# Minibinder variants against a DUF2771 family protein

The target was a DUF2771 family protein from a Geodermatophilaceae bacterium.

Target sequence: MSPATGVLSVVAMMALTSCSSAPPTVTVSAGGQSEVLSPTQYCLDGEAEFYPEAERPPVLRVAPDEQITIEVSEGLAESGWQVQVFDEALEEQLGQVPVGNLSVFDGISTSDAQPPAYFLVIVEDAGSGCEGLSGAWPIGFVRDG

Starting binder: NEEEEVEEIFEEAEREGESITDVEEFVRFMEEFQEKFKGSSEEARRRLRDLLILIYLRMLRRNGQISLDQ

Computed backbone of the complex, before any changes:
């Protein structure tokens, strides 16, 4: 049981929680670059948390056909997860890849069939205790060439 | 029929979601639509969950809190 909340996560350095409790991060690598993602929203121990003041999602500048590697925490892997791909405006879903329970996934790449700029969002499958809310970790991709 | 009703609710959510400006508005919006889907199929509730993620991200983008700055 994690006693931390999103408020506690925002002020975690002052939290009195006996065990550190913060949303997990996701690591995305491509083209020799690596970025650690924080969620925009997360179900923390049955409570919906939103992080509008968090740092902007990172943006990777990549060549075509670079392998994308996504590493997730043990807990996220146990919950199950997927990758959703959206255009730059977040208006159209360009793709969806159900990953399941893997801790590391490298079955996608930067394809020139995609537009030059797009978002990739790691999405936790339906989480315990937060009706209709799942964690989400966005990252941007800009393909040069 | 059931398919038509579900689609109308999703269309309503998309329309209303375009006007959300902050987290407090989003939370009220989210709770409203989660209530509308109580008792709905697992597939419908999962679809709502995905839409709510997208609506929140769209709000952040409108607010300048996420972007693909070149």
């Amino acid at each position: 049981m994690s006693p931390a909340t999103g408020v506690l996560s925002v002020v975690a350095m002052m939290a009195l929680t006996s065990c550190s409790s913060a949303p997990p991060t996701v690591t995305v690598s491509a083209g020799g670059q690596s970025e650690v993602l924080s969620p925009t929203q997360y179900c923390l121990d049955g409570e919906a948390e939103f992080y509008p003041e968090a740092e902007r999602p990172p943006v990777l500048r990549v060549a075509p056909d670079e392998q994308i590697t996504i590493e997730v925490s043990e807990g996220l892997a146990e919950s199950g997860w997927q990758v959703q791909v959206f255009d730059e405006a977040l208006e159209e879903q360009l793709g969806q890849v159900p990953v399941g329970n893997l801790s590391v996934f490298d079955g996608i790449s930067t394809s020139d069939a995609q537009p030059p700029a797009y978002f990739l969002v790691i999405v936790e499958d339906a989480g315990s205790g937060c009706e209709g809310l799942s964690g989400a970790w966005p990252i941007g991709f800009v393909r040069d060439g | 029929n059931e398919e038509e009703e579900v689609e109308e609710i999703f269309e309503e959510a998309e329309r209303e979601g375009e006007s959300i400006t902050d987290v407090e508005e989003f939370v009220r919006f989210m709770e409203e639509f989660q209530e509308k889907f109580k008792g709905s199929s697992e597939e419908a509730r999962r679809r709502l969950r995905d839409l709510l993620i997208l609506i929140y991200l769209r709000m952040l983008r409108r607010n300048g809190q996420i972007s693909l700055d070149q």

Nothing here was measured: every structure and every effect on binding was computed.

## 1. Q65->N, L68->Y

In the binder's tail loop, Q65 hydrogen-bonded to the target's P52 backbone, and L68 nestled among target V59, E88, A117, Y118, F119 and G140. The predicted call was sharply reduced binding, so the starting design remained the parent.

N65 kept the bond. Y68 reached target V142 and bonded to the Y118 and F119 backbone but left A117. Its ring may have been too bulky, though the swaps were not separated.

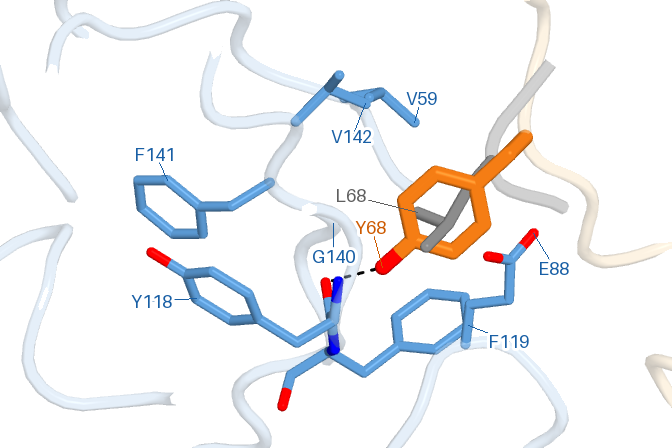
L68->Y beside target V59, Y118, F119 and V142, with the old side chain gray, the new one orange and target residues blue. Each close-up shows one of several predicted models, with close polar atoms joined by dashes; the description keeps to bonds found in a majority of the models.

## 2. R49->E, Y56->W

On binder helix 3, R49 lay along target G132, L133 and S134, while Y56 touched target T40 and F50. The variant was expected to bind far more weakly than the parent and was dropped.

E49 retained only G132. W56 bonded to the T40 backbone and touched Q41, F50 and P52, but binder G64 lost its bond to target R56. Either the charge reversal or the larger ring could have been responsible.

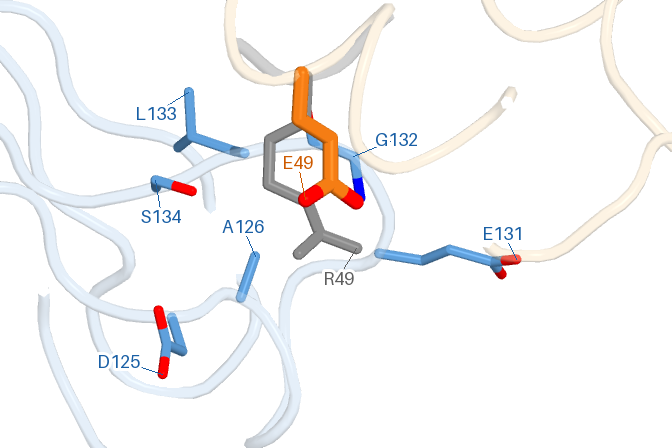
R49->E beside target G132, L133 and S134.

## 3. V23->L, R49->K, L68->K

Binder V23, on helix 2, touched target F50 and P52. R49 lined the target's G132–S134 loop, and L68 filled the pocket around target F119. Predicted recognition of the target was much poorer, and the parent stayed.

L23 touched only F50, and K49 bonded to target S134 and the E124 backbone. K68 had no lasting contact. Putting a charge where leucine had been buried seemed the likeliest cost.

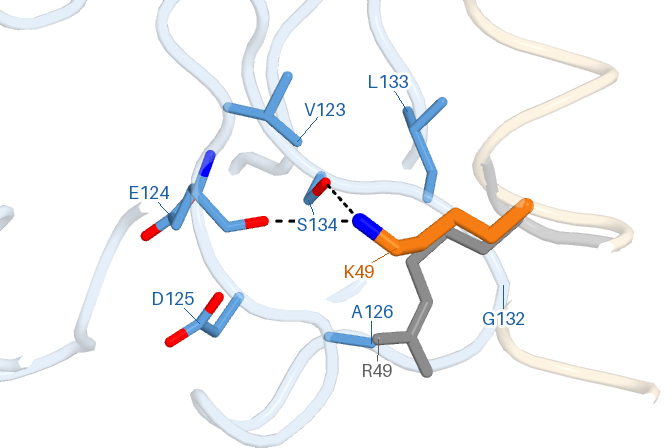
R49->K beside target E124 and S134.

## 4. I66->L, S67->G

In the binder's tail, I66 rested against target P57, and S67 hydrogen-bonded to target R56. Relative to the parent, predicted affinity was raised, and this variant became the new parent.

L66 kept P57 and added target F119. G67 only grazed the target, and bonds from binder R58 to target E91 and binder G64 to target R56 disappeared. Leucine's reach, glycine's flexibility or both may have seated the tail better.

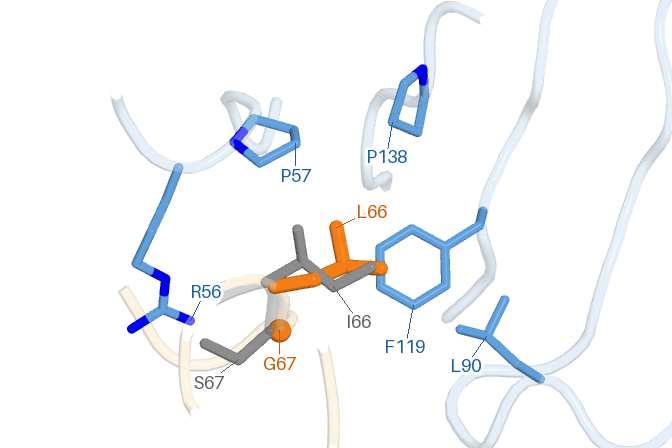
I66->L and S67->G beside target R56, P57 and F119.

## 5. R46->I, L54->I, L68->K

On binder helix 3, R46 made no lasting contact, while L54 touched target F86 and L90. L68 occupied its pocket. The binder's modelled hold on the target was far weaker, and the swaps were discarded.

I46 stayed clear and I54 kept both partners. K68 merely brushed target R56, while binder D69 lost its salt bridge to R56 and binder Q70 left target V59. The emptied pocket again looked responsible.

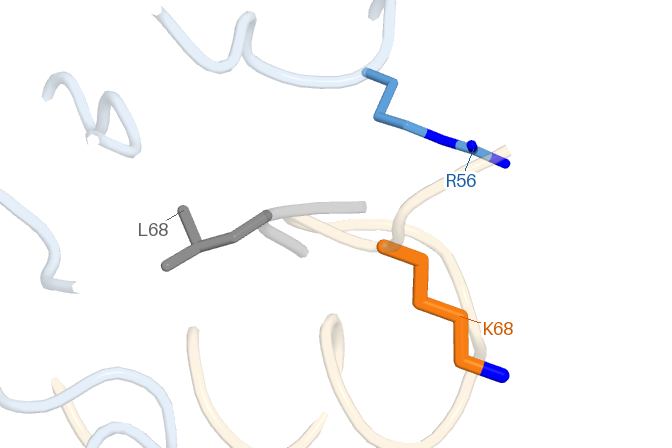
L68->K near target R56, with the old binder laid onto the new pose.

## 6. Y56->F, R61->V, L68->I

Binder Y56 touched target T40 and F50. R61, also on helix 3, bonded to the target's E88 backbone and lay against A89 and L90. L68 sat beside target F119. The prediction was essentially unchanged binding, and the parent was retained.

F56 added target P52, V61 scarcely reached L90, and I68 kept every pocket partner except V59. The tyrosine hydroxyl and the arginine's bond appeared dispensable, unless gains masked their loss.

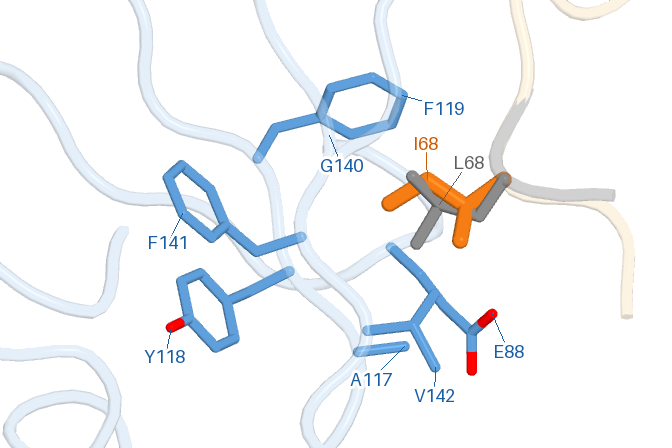
L68->I beside target A117, Y118, F119 and G140.

## 7. D50->E, L66->W

Binder D50, on helix 3, hydrogen-bonded to target Q84, and L66 touched target P57 and F119. The variant was predicted to bind more weakly than the parent and was set aside.

The longer E50 lost the bond. W66 added target R56, L90 and P138, but binder I53 left target V123 and binder L54 left L90. The indole may have crowded helix 3, although the missing bond could also have mattered.

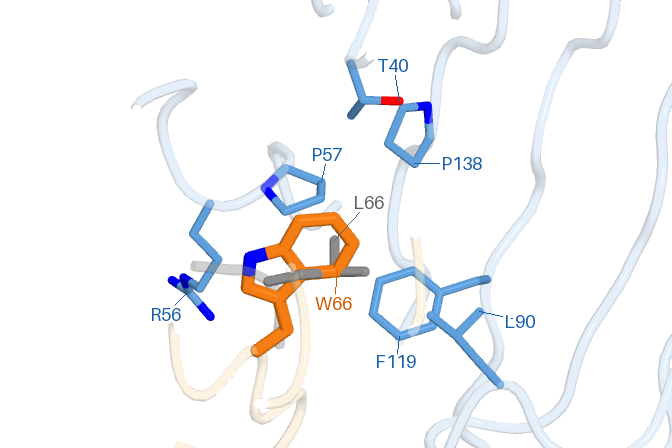
L66->W beside target R56, P57, L90, F119 and P138.

## 8. F26->H, V27->S

Both binder residues lay on helix 2 against target F50. Modelled recognition of the target was intact, with no clear gain, so the parent stood.

H26 still met F50, whereas S27 hardly did. This patch seemed to tolerate more polar side chains, perhaps because binder V23 and M30 also covered F50.

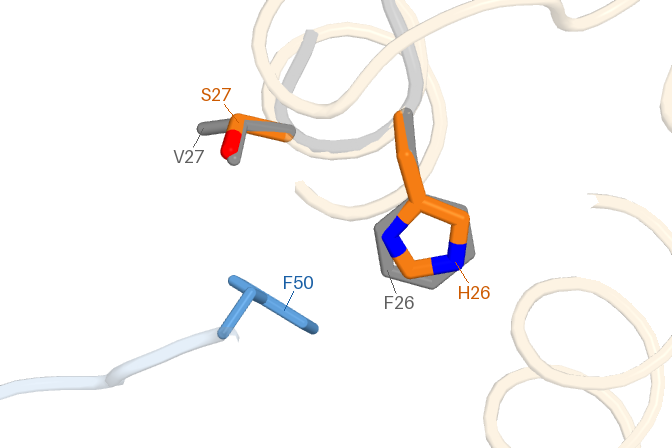
F26->H and V27->S beside target F50.

## 9. L66->Y, Q70->D

Binder L66 touched target P57 and F119, and the terminal Q70 touched target V59. Predicted affinity fell far below the parent's, and neither swap was kept.

Y66 added target L90 and P138. D70 formed a salt bridge with target R56, but binder D69 lost its own. An oversized ring at 66 or adjacent acids competing for one arginine could have unsettled the tail.

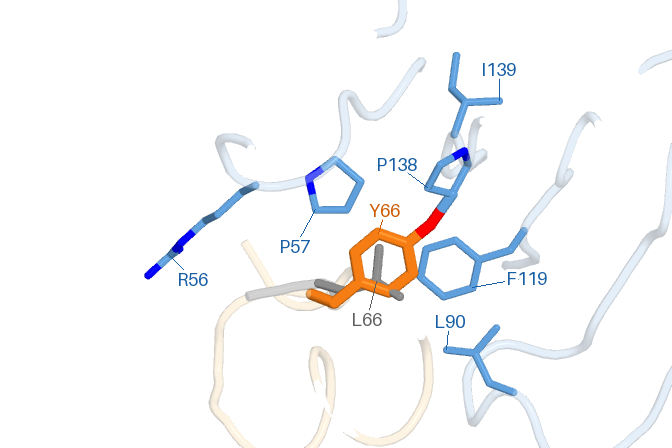
L66->Y beside target P57, L90, F119 and P138.

## 10. E11->A, Q65->P, L68->I

Binder E11, on helix 1, had no stable target partner. Q65 bonded to the target's P52 backbone, and L68 filled its pocket. The computed hold on the target was much weaker, leaving the parent in place.

A11 made no contact, and I68 kept all the pocket partners. P65 lost the bond, and binder D69 lost its salt bridge. Proline, which restricts the backbone and cannot donate a hydrogen bond, was the main suspect.

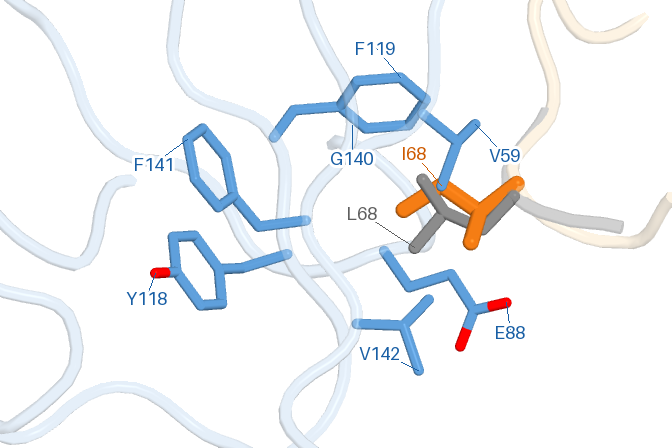
L68->I beside target V59, Y118, F119 and G140.

## 11. L57->I, Q65->H, L68->I

Binder L57, on helix 3, sat against target T40, V121 and P138. Q65 bonded to the target's P52 backbone, and L68 lay in its pocket. The predicted call was reduced binding, and the parent stayed.

I57 kept V121 but traded T40 and P138 for L90. H65 lost the bond, and I68 left A117 and Y118. With all three sites altered, no single cause stood out.

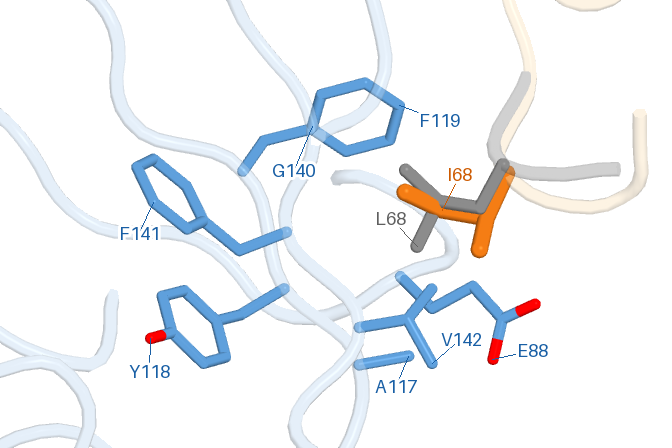
L68->I beside target E88, F119 and G140.

## 12. L57->F, L68->F

These binder leucines occupied the target's T40/V121/P138 patch and F119 pocket, respectively. Much weaker binding than the parent's was expected, and the variant was dropped.

Both rings kept the old partners, with F57 adding target L90 and F68 adding F141 and V142. However, binder D69 and Q70 lost their contacts with target R56 and V59. The extra bulk may have displaced the tail's end.

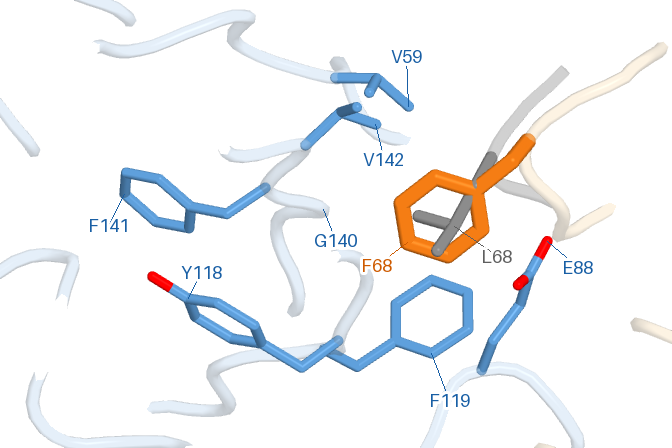
L68->F beside target V59, F119, F141 and V142.

## 13. Q34->N, L57->V, R58->F

Binder Q34, on helix 2, bonded to the target's E131 backbone, and L57 touched target T40, V121 and P138. Neighboring R58 lay against target L90 and bonded to its backbone. Predicted recognition was far poorer, so the parent remained.

N34 lost its bond, V57 shifted to target F86 and F119, and F58 touched only target E91. Losing both backbone bonds and the leucine's seat plausibly added up.

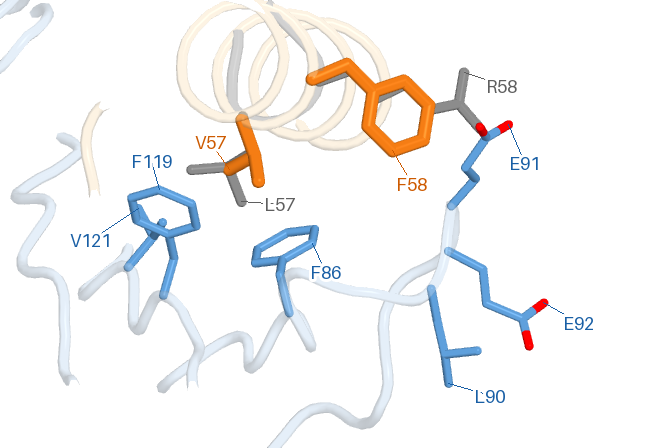
L57->V and R58->F near target F86, L90, E91 and F119, with the old binder laid onto the new pose.

## 14. E31->R, Y56->L, Q65->R

Binder E31, on helix 2, had no persistent contact. Y56 touched target T40 and F50, and Q65 bonded to the target's P52 backbone. Modelled affinity rose above the parent's, and all three swaps were carried forward in a new parent.

R31 stayed off the target, and L56 touched T40 and Q41. R65 bonded to the backbone of target P52, E53 and A54, and binder Q34 gained a bond to target C130. Arginine's long reach and multiple donors probably suited this acidic loop, though its contribution was not isolated.

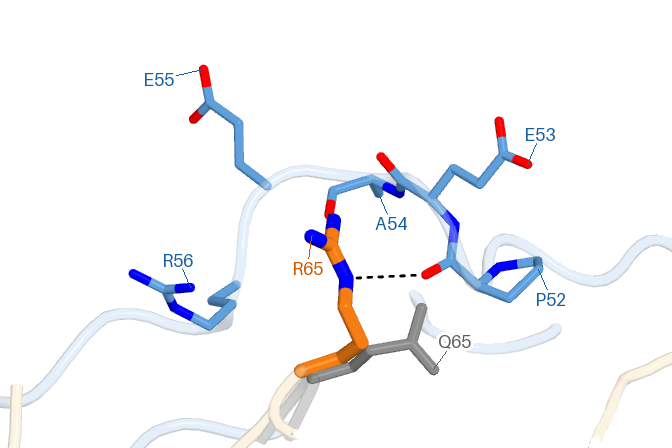
Q65->R beside target P52, E53 and A54.

## 15. L54->H, R65->Y

Binder L54 touched target F86 and L90, while R65 bonded along the target's P52–A54 backbone. The predicted hold on the target was weaker, and the parent was kept.

H54 retained F86 and bonded to the L90 and E91 backbone, but binder R58 lost its grip on L90. Y65 only leaned on target E53. Giving up the two arginines' bonds likely outweighed the histidine's new ones.

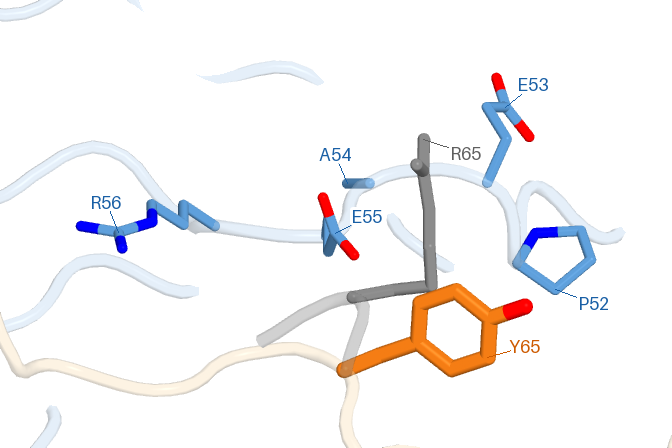
R65->Y beside target P52, E53 and A54.

## 16. F26->Y, M30->F, L68->I

Binder F26 and M30 both met target F50 from helix 2, and L68 sat in its pocket. The computed call was no real change in binding, so the parent stood.

Both new rings touched F50, and F30 also reached target L133, while binder V23 left F50. I68 kept all its partners but Y118. Helix 2 again seemed accommodating, and isoleucine a workable substitute at 68.

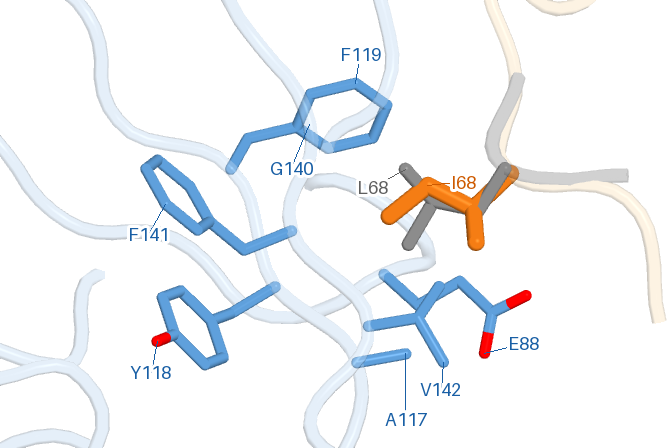
L68->I beside target A117, F119 and G140.

## 17. V27->Y, I53->E, Q70->A

Binder V27 touched target F50, and I53, on helix 3, touched target V123 and A136. Q70 rested on target V59 and bonded to the P57 backbone. The variant was expected to bind more weakly than the parent and was discarded.

Y27 moved to target P52, A70 made only glancing contact, and binder Q34 lost its bonds. Binder E53 bonded to target T40 and Q41 but left V123. Burying an acid on a nonpolar patch may have contributed.

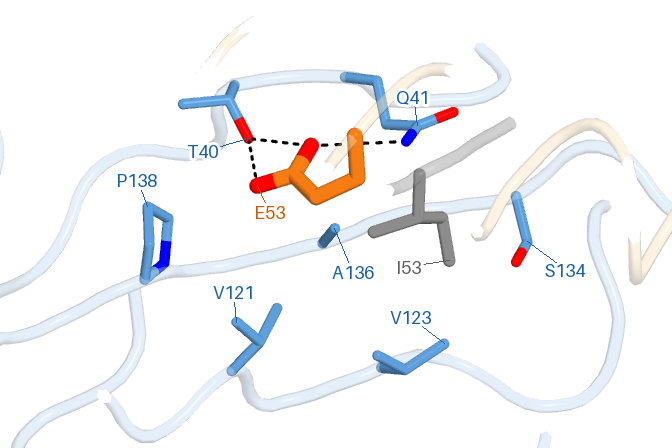
I53->E beside target T40, Q41, V121, V123 and A136.

## 18. R49->E, L66->Q, L68->A

Binder R49 bonded to the target's D125 backbone and touched S134. L66 lay against target P57, F119 and P138, and L68 filled the neighboring pocket. Predicted recognition was much poorer, and the parent stayed.

E49 bonded to S134, but Q66 and A68 all but left the target. The pose shifted, and binder R65 lost its bonds to target P52 and E53. Removing both leucines probably unmoored the tail, though the charge reversal may also have hurt.

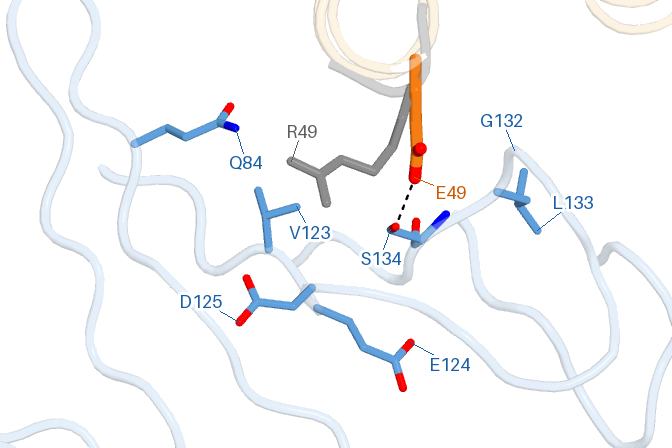
R49->E beside target D125, G132, L133 and S134.

## 19. L54->F, G64->E, Q70->V

Binder L54 touched target F86 and L90, and G64, in the tail, skimmed target R56. Q70 met target V59 and bonded to the P57 backbone. Predicted affinity was lower than the parent's, and the swaps were not kept.

F54 added target E91, but binder L57 left target T40 and binder R58 no longer lay against L90. E64 still only skimmed R56, and V70 kept V59 without the bond. The ring may have nudged helix 3, or the tail swaps may have carried the cost.

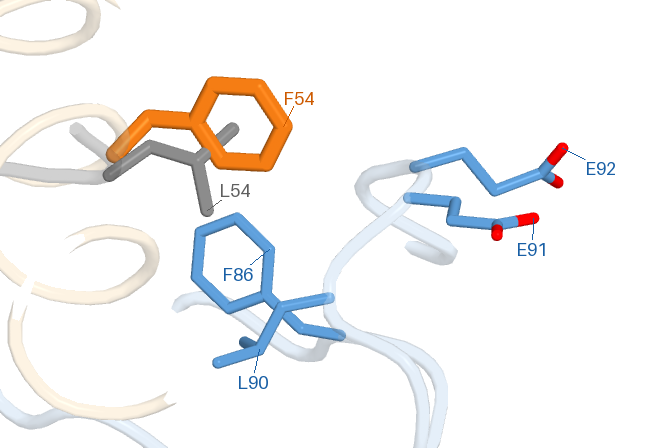
L54->F beside target F86, L90 and E91.

## What the predictions favored

The best design was variant 14, predicted to bind better than the start and with a confidently modelled interface. It carried E31->R, Y56->L, Q65->R, I66->L and S67->G.

Final binder: NEEEEVEEIFEEAEREGESITDVEEFVRFMREFQEKFKGSSEEARRRLRDLLILILLRMLRRNGRLGLDQ

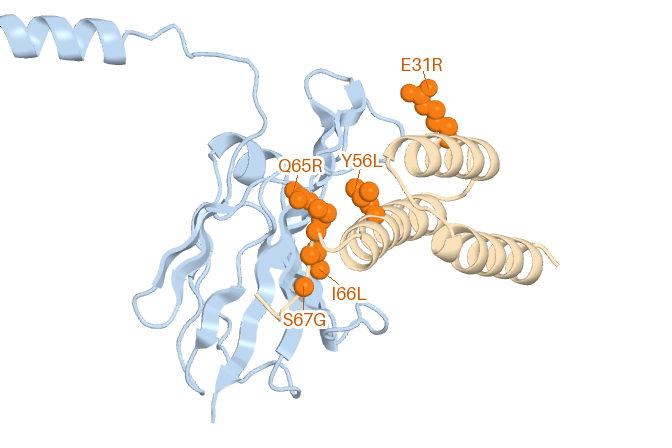
The whole final complex, with the target pale blue, the binder pale orange and side chains that differ from the start as orange spheres.

Because swaps came in groups, each preference was an inference. In the binder's tail, the predictions favored medium-sized aliphatic side chains: leucine at 66 against target P57, F119 and P138, and leucine or possibly isoleucine at 68 in the pocket formed by target V59, A117–F119 and G140. Arginine at 65 suited the target's P52–A54 backbone, alongside glycine at 67 and glutamine at 70.

On helix 3, they favored keeping I53, L54 and L57 against target V123, F86, L90 and V121, with leucine at 56 beside target T40. Binder Q34, R49, D50 and R58 supplied the surrounding hydrogen bonds. Binder positions 26, 27 and 30, facing target F50, tolerated some variation, as did 61.

The choices to avoid were aromatic rings at 54, 57, 66 or 68, a polar residue at 66, lysine or alanine at 68, proline at 65, and acids at 49 or 53. Bulky side chains often touched more of the target while predicted binding fell, so fit appeared to matter more than added contact.